# Side-chain choices in a minibinder for an SPX domain-containing protein

The target is an SPX domain-containing protein from Glomeraceae.

Target sequence: MKFGKYLLENQVSEWSRQYVDYKKLKNRLRPLISQYREYSLVTTAAERSFFETLKDEVDKVELFYLELLDDLRTDFQSLILQSYRLQQHPSAAPTFHDLSQKLHILTKNLALVKTNYIALNKLAIKKVCKKHAKYAGGCGSSVEIENYRVTITKTIQEERAWWKKGKLIVTELLEEAKNFQWELCKMTIKHYHDMIP

Starting binder sequence: SSKKVITAMLEVIIELAKDVDSDSPRIIRQMKERLKVIIEVLSKIKDHPKLQKIVKKLRKIRKSDDKKEIKKLFKEVIKIAEEVIAEL

This is the structural model for those sequences.
């Protein structure tokens, strides 16, 4: 299976427009590959076109990562607050079971951010950068072009929180959610025992 | 309401099964301690053969230090748990 098809088939459908557009990036590479094969040279304009498109895709991923994480944190805090109210009024709706079910969904989504969204977007970027390096890296290039490549690569990868720390941040939030799931389970057990005469 | 408690505990077991792949001994110990609480409650439901099968396998999981054995036992537990949840 071609990698581009793999990426499309393995996306979370609700997030499908928010992944790196691998096809678009490959289309931007084709002029660079053609210039290298035909002239053994790559123009500054072609380099800028590829990396600016790549930066735009990385910016898109970063923005959605931050929005998604903030939404999941907000949902998590809402569940915590609802559990405190439910402790005061144990027979109220939503019940501890209802909150546990919502928290299970939240935990599933956090796991998908870590194992799917971050992982697939990193893989797509790594693959397209490897392909660029394969064809453009042997090309004679000025110091100016090499400085541009180093600077833009840093901006695209090393300076991005989701790239460096995204798995850790999501893992920590996932741990908090799992511990809270356990607390809801204990409250459910206690409520069951309190309902027995 | 007892159906809700059973469902919640079975769903927690399914989530705890994901911890088996952790490199952290702390997470594995925590998972086993949480299983102890679930075992204590579920073992009291003696007239439910599928729940008692789950309890027996969870006790084996708590005693095992072999991740391969723990993973196999969890796969068996999850299958039974999903059957019970569907029946409730």
């Amino acid at each position: 299976m071609k990698f581009g098809k793999y990426l499309l088939e393995n996306q979370v459908s609700e997030w499908s427009r928010q992944y790196v557009d691998y096809k678009k990036l490959k289309n931007r590479l084709r002029p660079l590959i053609s210039q290298y094969r035909e002239y053994s040279l790559v123009t500054t304009a072609a380099e800028r076109s590829f990396f600016e498109t790549l930066k735009d895709e990385v910016d898109k991923v970063e923005l959605f990562y931050l929005e998604l994480l903030d939404d999941l944190r907000t949902d998590f805090q809402s569940l915590i607050l609802q559990s405190y109210r439910l402790q005061q009024h144990p027979s109220a709706a939503p019940t501890f079971h209802d909150l546990s079910q919502k928290l299970h969904i939240l935990t599933k989504n956090l796991a998908l951010v870590k194992t799917n969204y971050i992982a697939l977007n990193k893989l797509a970027i790594k693959k397209v950068c490897k392909k660029h390096a394969k064809y453009a890296g042997g090309c004679g290039s000025s110091v100016e072009i090499e400085n541009y490549r180093v600077t833009i690569t840093k901006t695209i990868q090393e300076e991005r929180a989701w790239w460096k720390k995204g798995k850790l941040i999501v893992t920590e939030l996932l741990e908090e959610a799992k511990n809270f799931q356990w607390e809801l389970c204990k409250m459910t057990i206690k409520h069951y025992h309190d309902m027995i005469p | 309401s007892s159906k809700k408690v059973i469902t919640a505990m079975l769903e927690v077991i399914i989530e705890l099964a994901k911890d088996v792949d952790s490199d952290s001994p702390r997470i594995i110990r925590q998972m086993k301690e949480r299983l102890k609480v679930i075992i204590e409650v579920l073992s009291k439901i003696k007239d439910h053969p599928k729940l008692q099968k789950i309890v027996k396998k969870l006790r084996k999981i708590r005693k095992s230090d072999d991740k391969k054995e723990i993973k196999k036992l969890f796969k068996e537990v999850i299958k039974i748990a999903e059957e019970v949840i569907a029946e409730l």

Every structure and binding outcome here is a computer prediction, not a measurement.

## Step 1: V12W

Val12, on the binder's first helix, rests against the target's Trp182 and Cys185. What does V12W do?

Prediction: The variant is far inferior by the score, and the starting design remains the reference, the design to beat. The model cannot place this binder reliably, perhaps because tryptophan needs more room than the site offers.

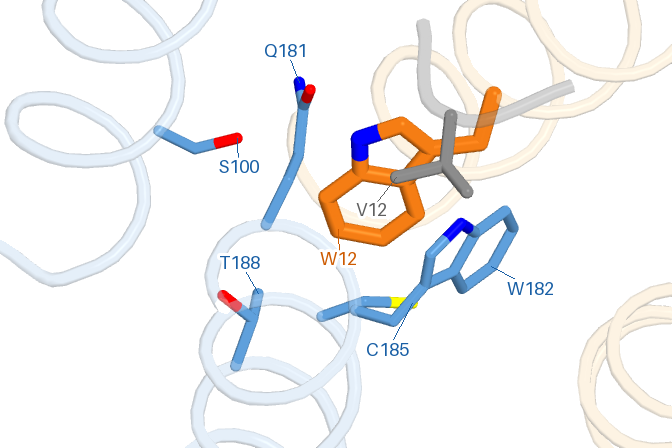
V12W beside target Trp182 and Cys185, with the old side chain gray, the new one orange and target residues blue. Only one of the repeated predictions is pictured each time, with dashes for its possible hydrogen bonds; a bond that most other predictions lack is treated as absent in the text.

## Step 2: E11F and E15T

On the same helix, Glu11 grazes target Gln101, while Glu15 lies against target His104 and hydrogen bonds to it. How do E11F and E15T fare together?

Prediction: By the score, the pair is far superior, and it becomes the reference. Phe11 covers target Ser100, Gln101 and His104, while Thr15 meets target Lys178 and hydrogen bonds to Gln181. Binder Val5, Ala8 and Met9 also gain contacts. Replacing long, charged side chains probably lets the helix settle more snugly, though neither mutation can claim the gain alone.

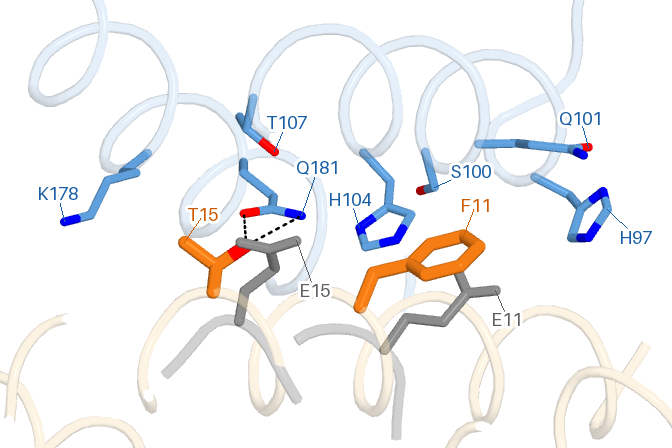
E11F and E15T with target Ser100, Gln101, His104, Lys178 and Gln181.

## Step 3: K4R and R34P

Lys4, early in the binder's first helix, touches target His97 and Tyr192. Arg34, on its second helix, leans on target Trp182 and hydrogen bonds to Asn179. What follows from K4R with R34P?

Prediction: The result is far inferior by the score. The binder shifts, with Arg4 keeping only Tyr192 and Pro34 only Trp182. Proline cannot supply arginine's hydrogen bond and may distort the helix, although K4R could share the blame.

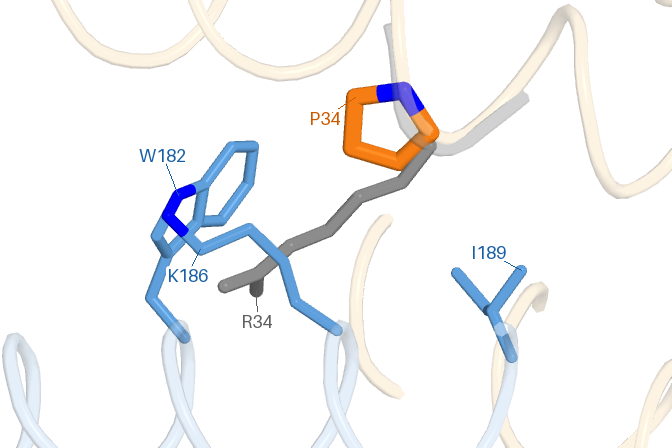
R34P near target Trp182, Lys186 and Ile189, with the old binder laid onto the new pose.

## Step 4: F11R

The binder's Phe11 lies across target Ser100, Gln101 and His104. How does F11R, which puts another large side chain there, compare?

Prediction: Arginine proves far inferior by the score, and no dependable binding arrangement emerges. Size alone seems insufficient. Although these target residues are polar, covering them with a charged group may cost too much in lost hydration.

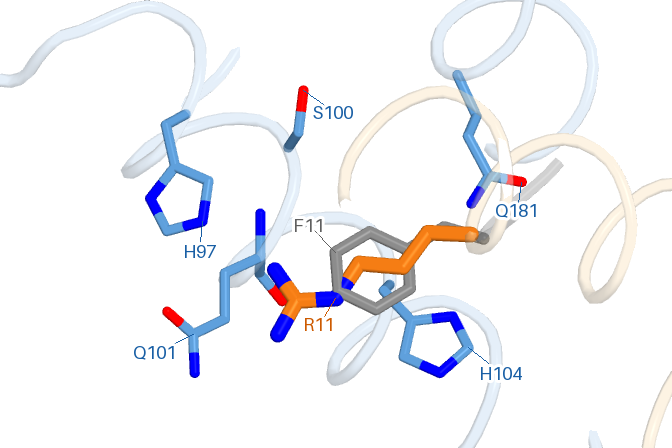
F11R laid onto the reference pose, near target Ser100, Gln101 and His104.

## Step 5: V37M

Val37, on the binder's second helix, touches target Trp182. What happens when V37M lengthens it?

Prediction: The two designs are about level by the score, so valine stays. Met37 keeps Trp182 and reaches target Lys186, while binder Met9 loses target Cys185. The gain and the loss may offset each other.

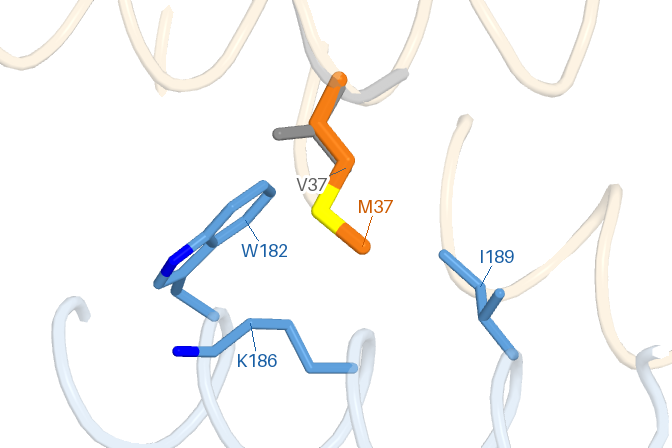
V37M with target Trp182, Lys186 and Ile189.

## Step 6: I14L and T15A

In the binder's first helix, Ile14 contacts target His104, and Thr15 touches target Lys178 while hydrogen bonding to Gln181. Where do I14L and T15A leave the design?

Prediction: They leave it far inferior by the score. Leu14 still meets His104, but Ala15 only brushes Lys178, and binder Val41 loses target Ile189. Removing the hydroxyl that bonds to Gln181 is a plausible cause, though it is not tested alone.

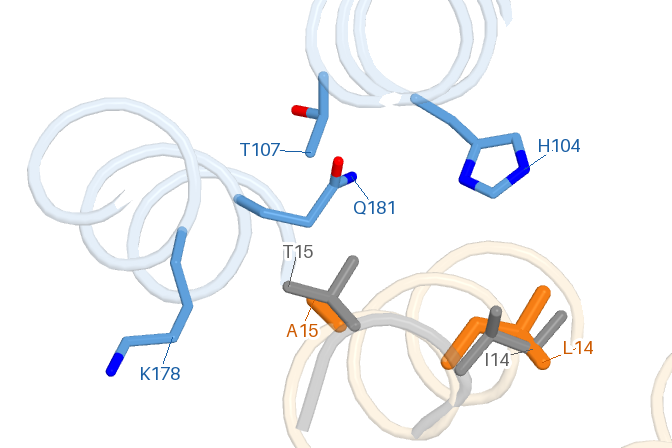
I14L and T15A with target His104, Thr107, Lys178 and Gln181.

## Step 7: K18A and R34E

Lys18, on the binder's first helix, just reaches target Ala111, while binder Arg34 engages target Asn179 and Trp182. What is the effect of K18A with R34E?

Prediction: This combination is far inferior by the score. Its placement is too uncertain for contacts to explain why. Both mutations make the binder more negative, and glutamate cannot donate a hydrogen bond as arginine does, so either factor might matter.

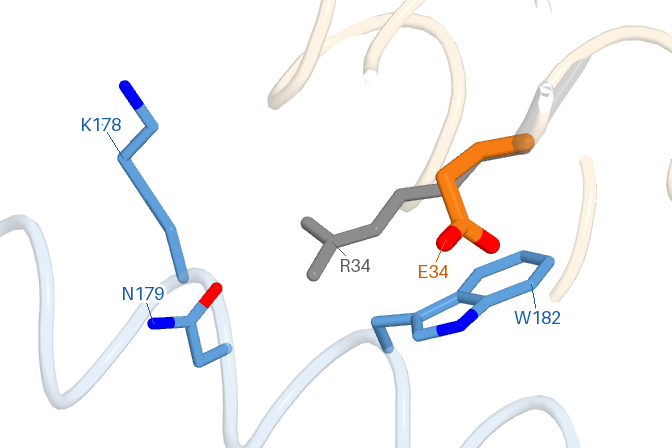
R34E laid onto the reference pose, near target Lys178, Asn179 and Trp182.

## Step 8: V5K and R34M

Val5, in the binder's first helix, nestles among target Thr188, Ile189 and Tyr192. Binder Arg34 still holds target Asn179 and Trp182. What comes of V5K with R34M?

Prediction: By the score, the variant is inferior. It docks differently, with Lys5 touching only Tyr192 and Met34 lying against target Trp182, Lys186 and Ile189. A charge in a largely nonpolar patch, the missing Asn179 bond, or both may be responsible.

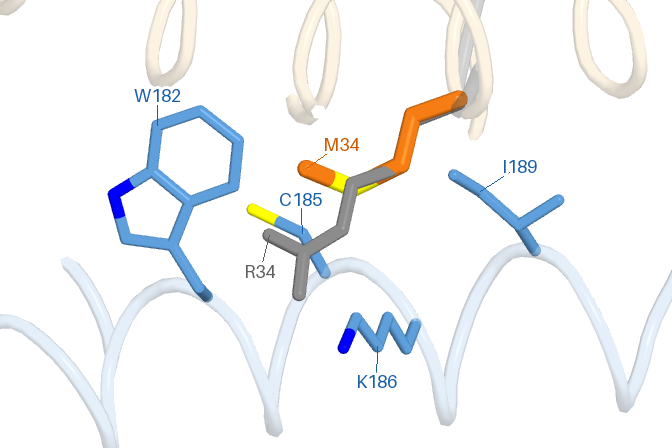
R34M near target Trp182, Lys186 and Ile189, with the old binder laid onto the new pose.

## Step 9: S2G and V41S

Ser2, at the start of the binder's first helix, skims target Met195. Val41, on its second helix, rests on target Ile189. How do S2G and V41S compare with the reference?

Prediction: They roughly tie with it by the score and are not kept. Gly2 grazes target Tyr192, and Ser41 only brushes target Ile189 and His193. This edge of the interface appears tolerant.

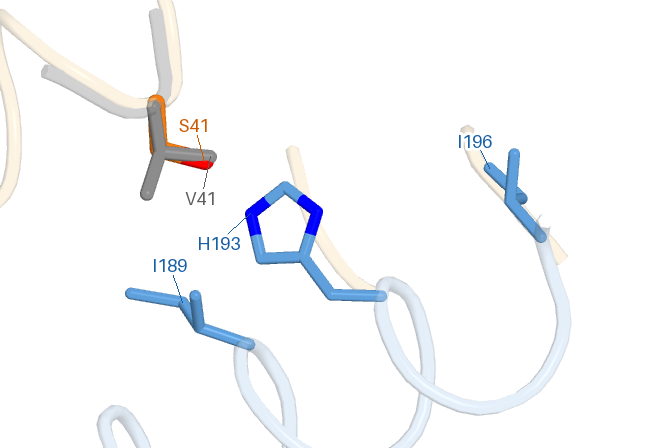
V41S with target Ile189, His193 and Ile196.

## Step 10: V5N and Q30Y

Binder Val5 contacts target Thr188, Ile189 and Tyr192, whereas Gln30, on the binder's second helix, scarcely reaches target Asn179. What do V5N and Q30Y bring?

Prediction: They give a design far inferior by the score, with no trustworthy pose. Asparagine's polar amide may suit the patch around Ile189 poorly, but the bulky Tyr30 cannot be ruled out.

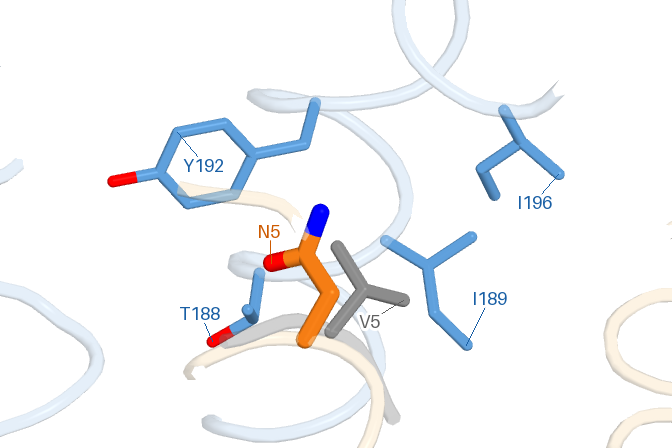
V5N laid onto the reference pose, near target Thr188, Ile189 and Tyr192.

## Step 11: A8Y

Ala8, on the binder's first helix, sits against target Cys185 and Thr188. What happens when A8Y puts a ring there?

Prediction: Tyrosine is far inferior by the score. It keeps both neighbors, adds target Ser100, Gln181 and Leu184, and hydrogen bonds to the Gln181 backbone. Yet binder Val5, Phe11 and Ile14 lose target Ile189, Ser100 and His104, respectively. The ring probably acts as a wedge, gaining local contacts at the expense of the helix's overall fit.

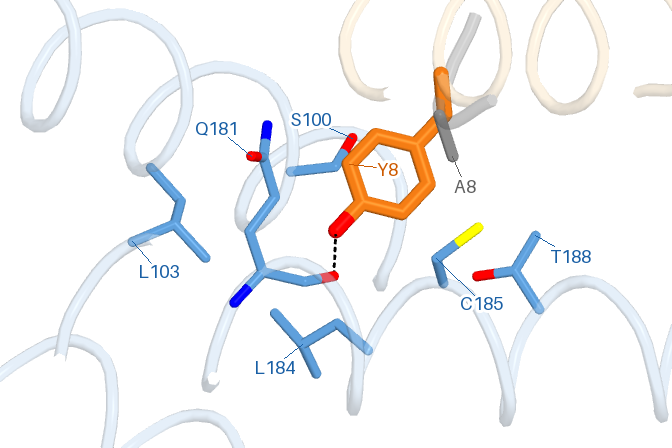
A8Y among target Ser100, Gln181, Leu184, Cys185 and Thr188.

## Step 12: S2N and V12T

Binder Ser2 lightly touches target Met195, and binder Val12 now fits against target Gln181, Trp182 and Cys185. How does S2N with V12T turn out?

Prediction: By the score, it is far inferior. Asn2 gains a hydrogen bond to target Tyr192, but Thr12 loses Gln181, and the bonds from binder Thr15 and Arg34 to target Gln181 and Asn179 disappear. Threonine closely matches valine's shape, so burial of its hydroxyl is a reasonable suspect, though S2N may contribute.

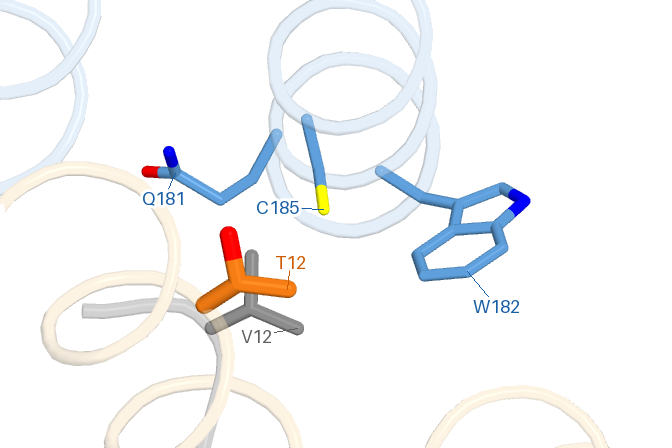
V12T with target Gln181, Trp182 and Cys185.

## Step 13: V5A and K18Q

Binder Val5 touches target Thr188, Ile189 and Tyr192, while binder Lys18 makes glancing contact with target Ala111. What results from V5A with K18Q?

Prediction: The variant is superior by the score and takes over as the reference. Ala5 retains only Tyr192, but Gln18 lies against target Lys178 and hydrogen bonds to it, and binder Thr15 packs closer to target Gln181. The new bond may help, as may removing a positive charge near Lys178, but alanine's share is unresolved.

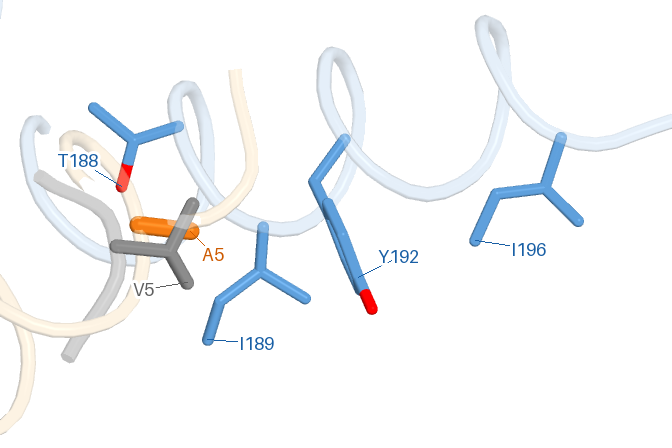
V5A with target Thr188, Ile189 and Tyr192.

## Step 14: F11M

Binder Phe11 still covers target Ser100, Gln101 and His104. What does F11M, trading the ring for a flexible chain, do?

Prediction: Methionine is about equal by the score, and phenylalanine stays. Met11 covers the same residues, and binder Lys4 regains target His97. Set beside F11R, this suggests that the site favors nonpolar bulk, aromatic or not.

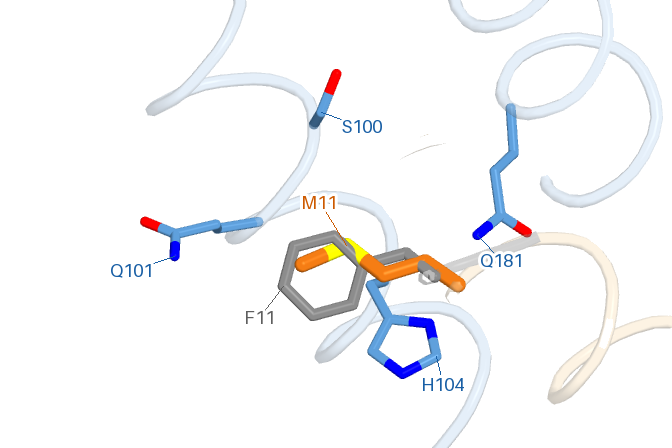
F11M with target Ser100, Gln101 and His104.

## Step 15: Q18V and R34K

Binder Gln18 hydrogen bonds to target Lys178, and binder Arg34 bonds to target Asn179 while resting on Trp182. How do Q18V and R34K fare?

Prediction: Together they are inferior by the score. Val18 merely grazes target Leu174, and Lys34 keeps only Trp182. The lost hydrogen bonds are the likely cost, in unknown proportions. Lysine preserves arginine's charge but lacks its reach and its broad bonding group.

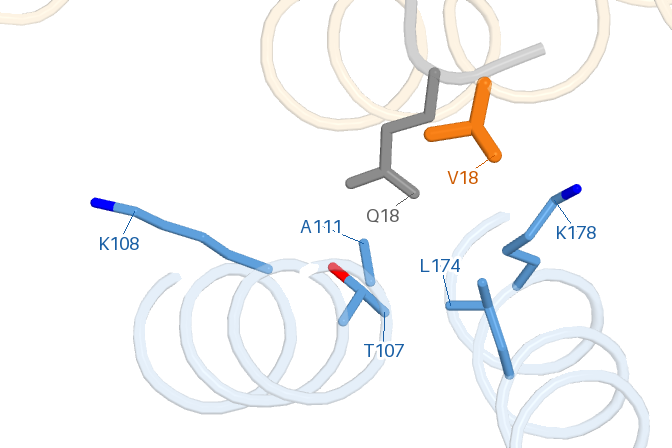
Q18V with target Ala111, Leu174 and Lys178.

## Step 16: A5V and T15Q

Binder Ala5 touches target Tyr192, and binder Thr15 contacts target Lys178 and Gln181, hydrogen bonding to the latter. What happens with A5V and T15Q?

Prediction: The design comes out inferior by the score. Val5 recovers target Thr188 and Ile189, while Gln15 keeps threonine's partners and adds a hydrogen bond to target Thr107. These richer contacts do not explain the decline.

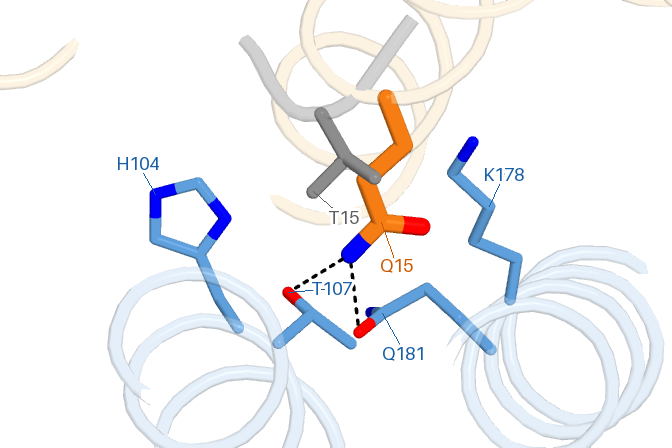
T15Q with target Thr107, Lys178 and Gln181.

## Step 17: K4P

Lys4, in the first turn of the binder's first helix, now only skims target Thr95 and His97. What does K4P do?

Prediction: Proline is superior by the score and joins the reference. Pro4 settles against target His97 and Tyr192. Binder Ser2 and Ala5 give up Tyr192, and Ala5 meets target Ile189 instead. A helix's first turn often accommodates proline, so its rigid ring probably supplies packing with little strain.

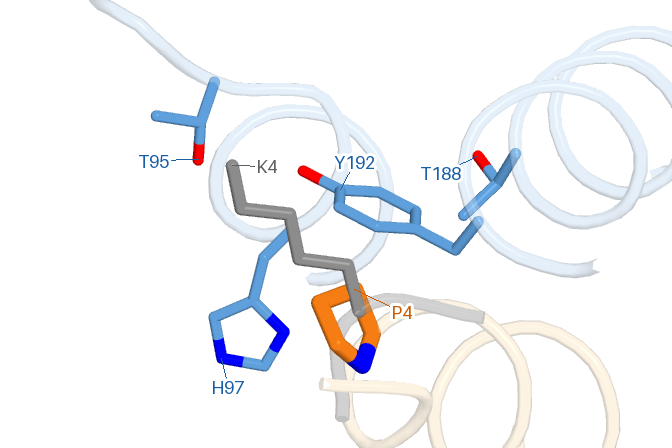
K4P with target Thr95, His97, Thr188 and Tyr192.

## What this target wants from a binder

The best design overall carries K4P, V5A, E11F, E15T and K18Q. It is far superior to the start by the score, and its interface is predicted with confidence.

Final binder sequence: SSKPAITAMLFVIITLAQDVDSDSPRIIRQMKERLKVIIEVLSKIKDHPKLQKIVKKLRKIRKSDDKKEIKKLFKEVIKIAEEVIAEL

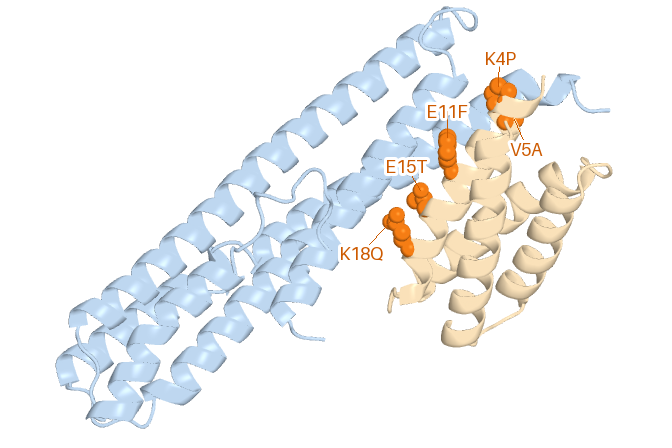
The whole final complex, with the target pale blue, the binder pale orange and side chains that differ from the start as orange spheres.

The predictions favor a binder whose first helix lies closely along the target. Single mutations give the firmest guidance: a small side chain at binder position 8 against target Cys185 and Thr188, a compact nonpolar one at 12 beside target Trp182, and phenylalanine or methionine at 11 over target Ser100, Gln101 and His104. Proline at 4 suits target His97 and Tyr192.

Paired mutations suggest, less firmly, a small nonpolar residue at binder position 5 and hydrogen bonds around the core, from binder Thr15, Gln18 and Arg34 to target Gln181, Lys178 and Asn179, respectively. Binder positions 2, 37 and 41 appear to allow some variation.

The predictions disfavor large rings at binder positions 8 and 12 and charge at 11. More tentatively, they disfavor polar residues at 5 or 12 and replacement of Thr15 or Arg34. An added contact is worth judging by what it does to the fit of the whole interface.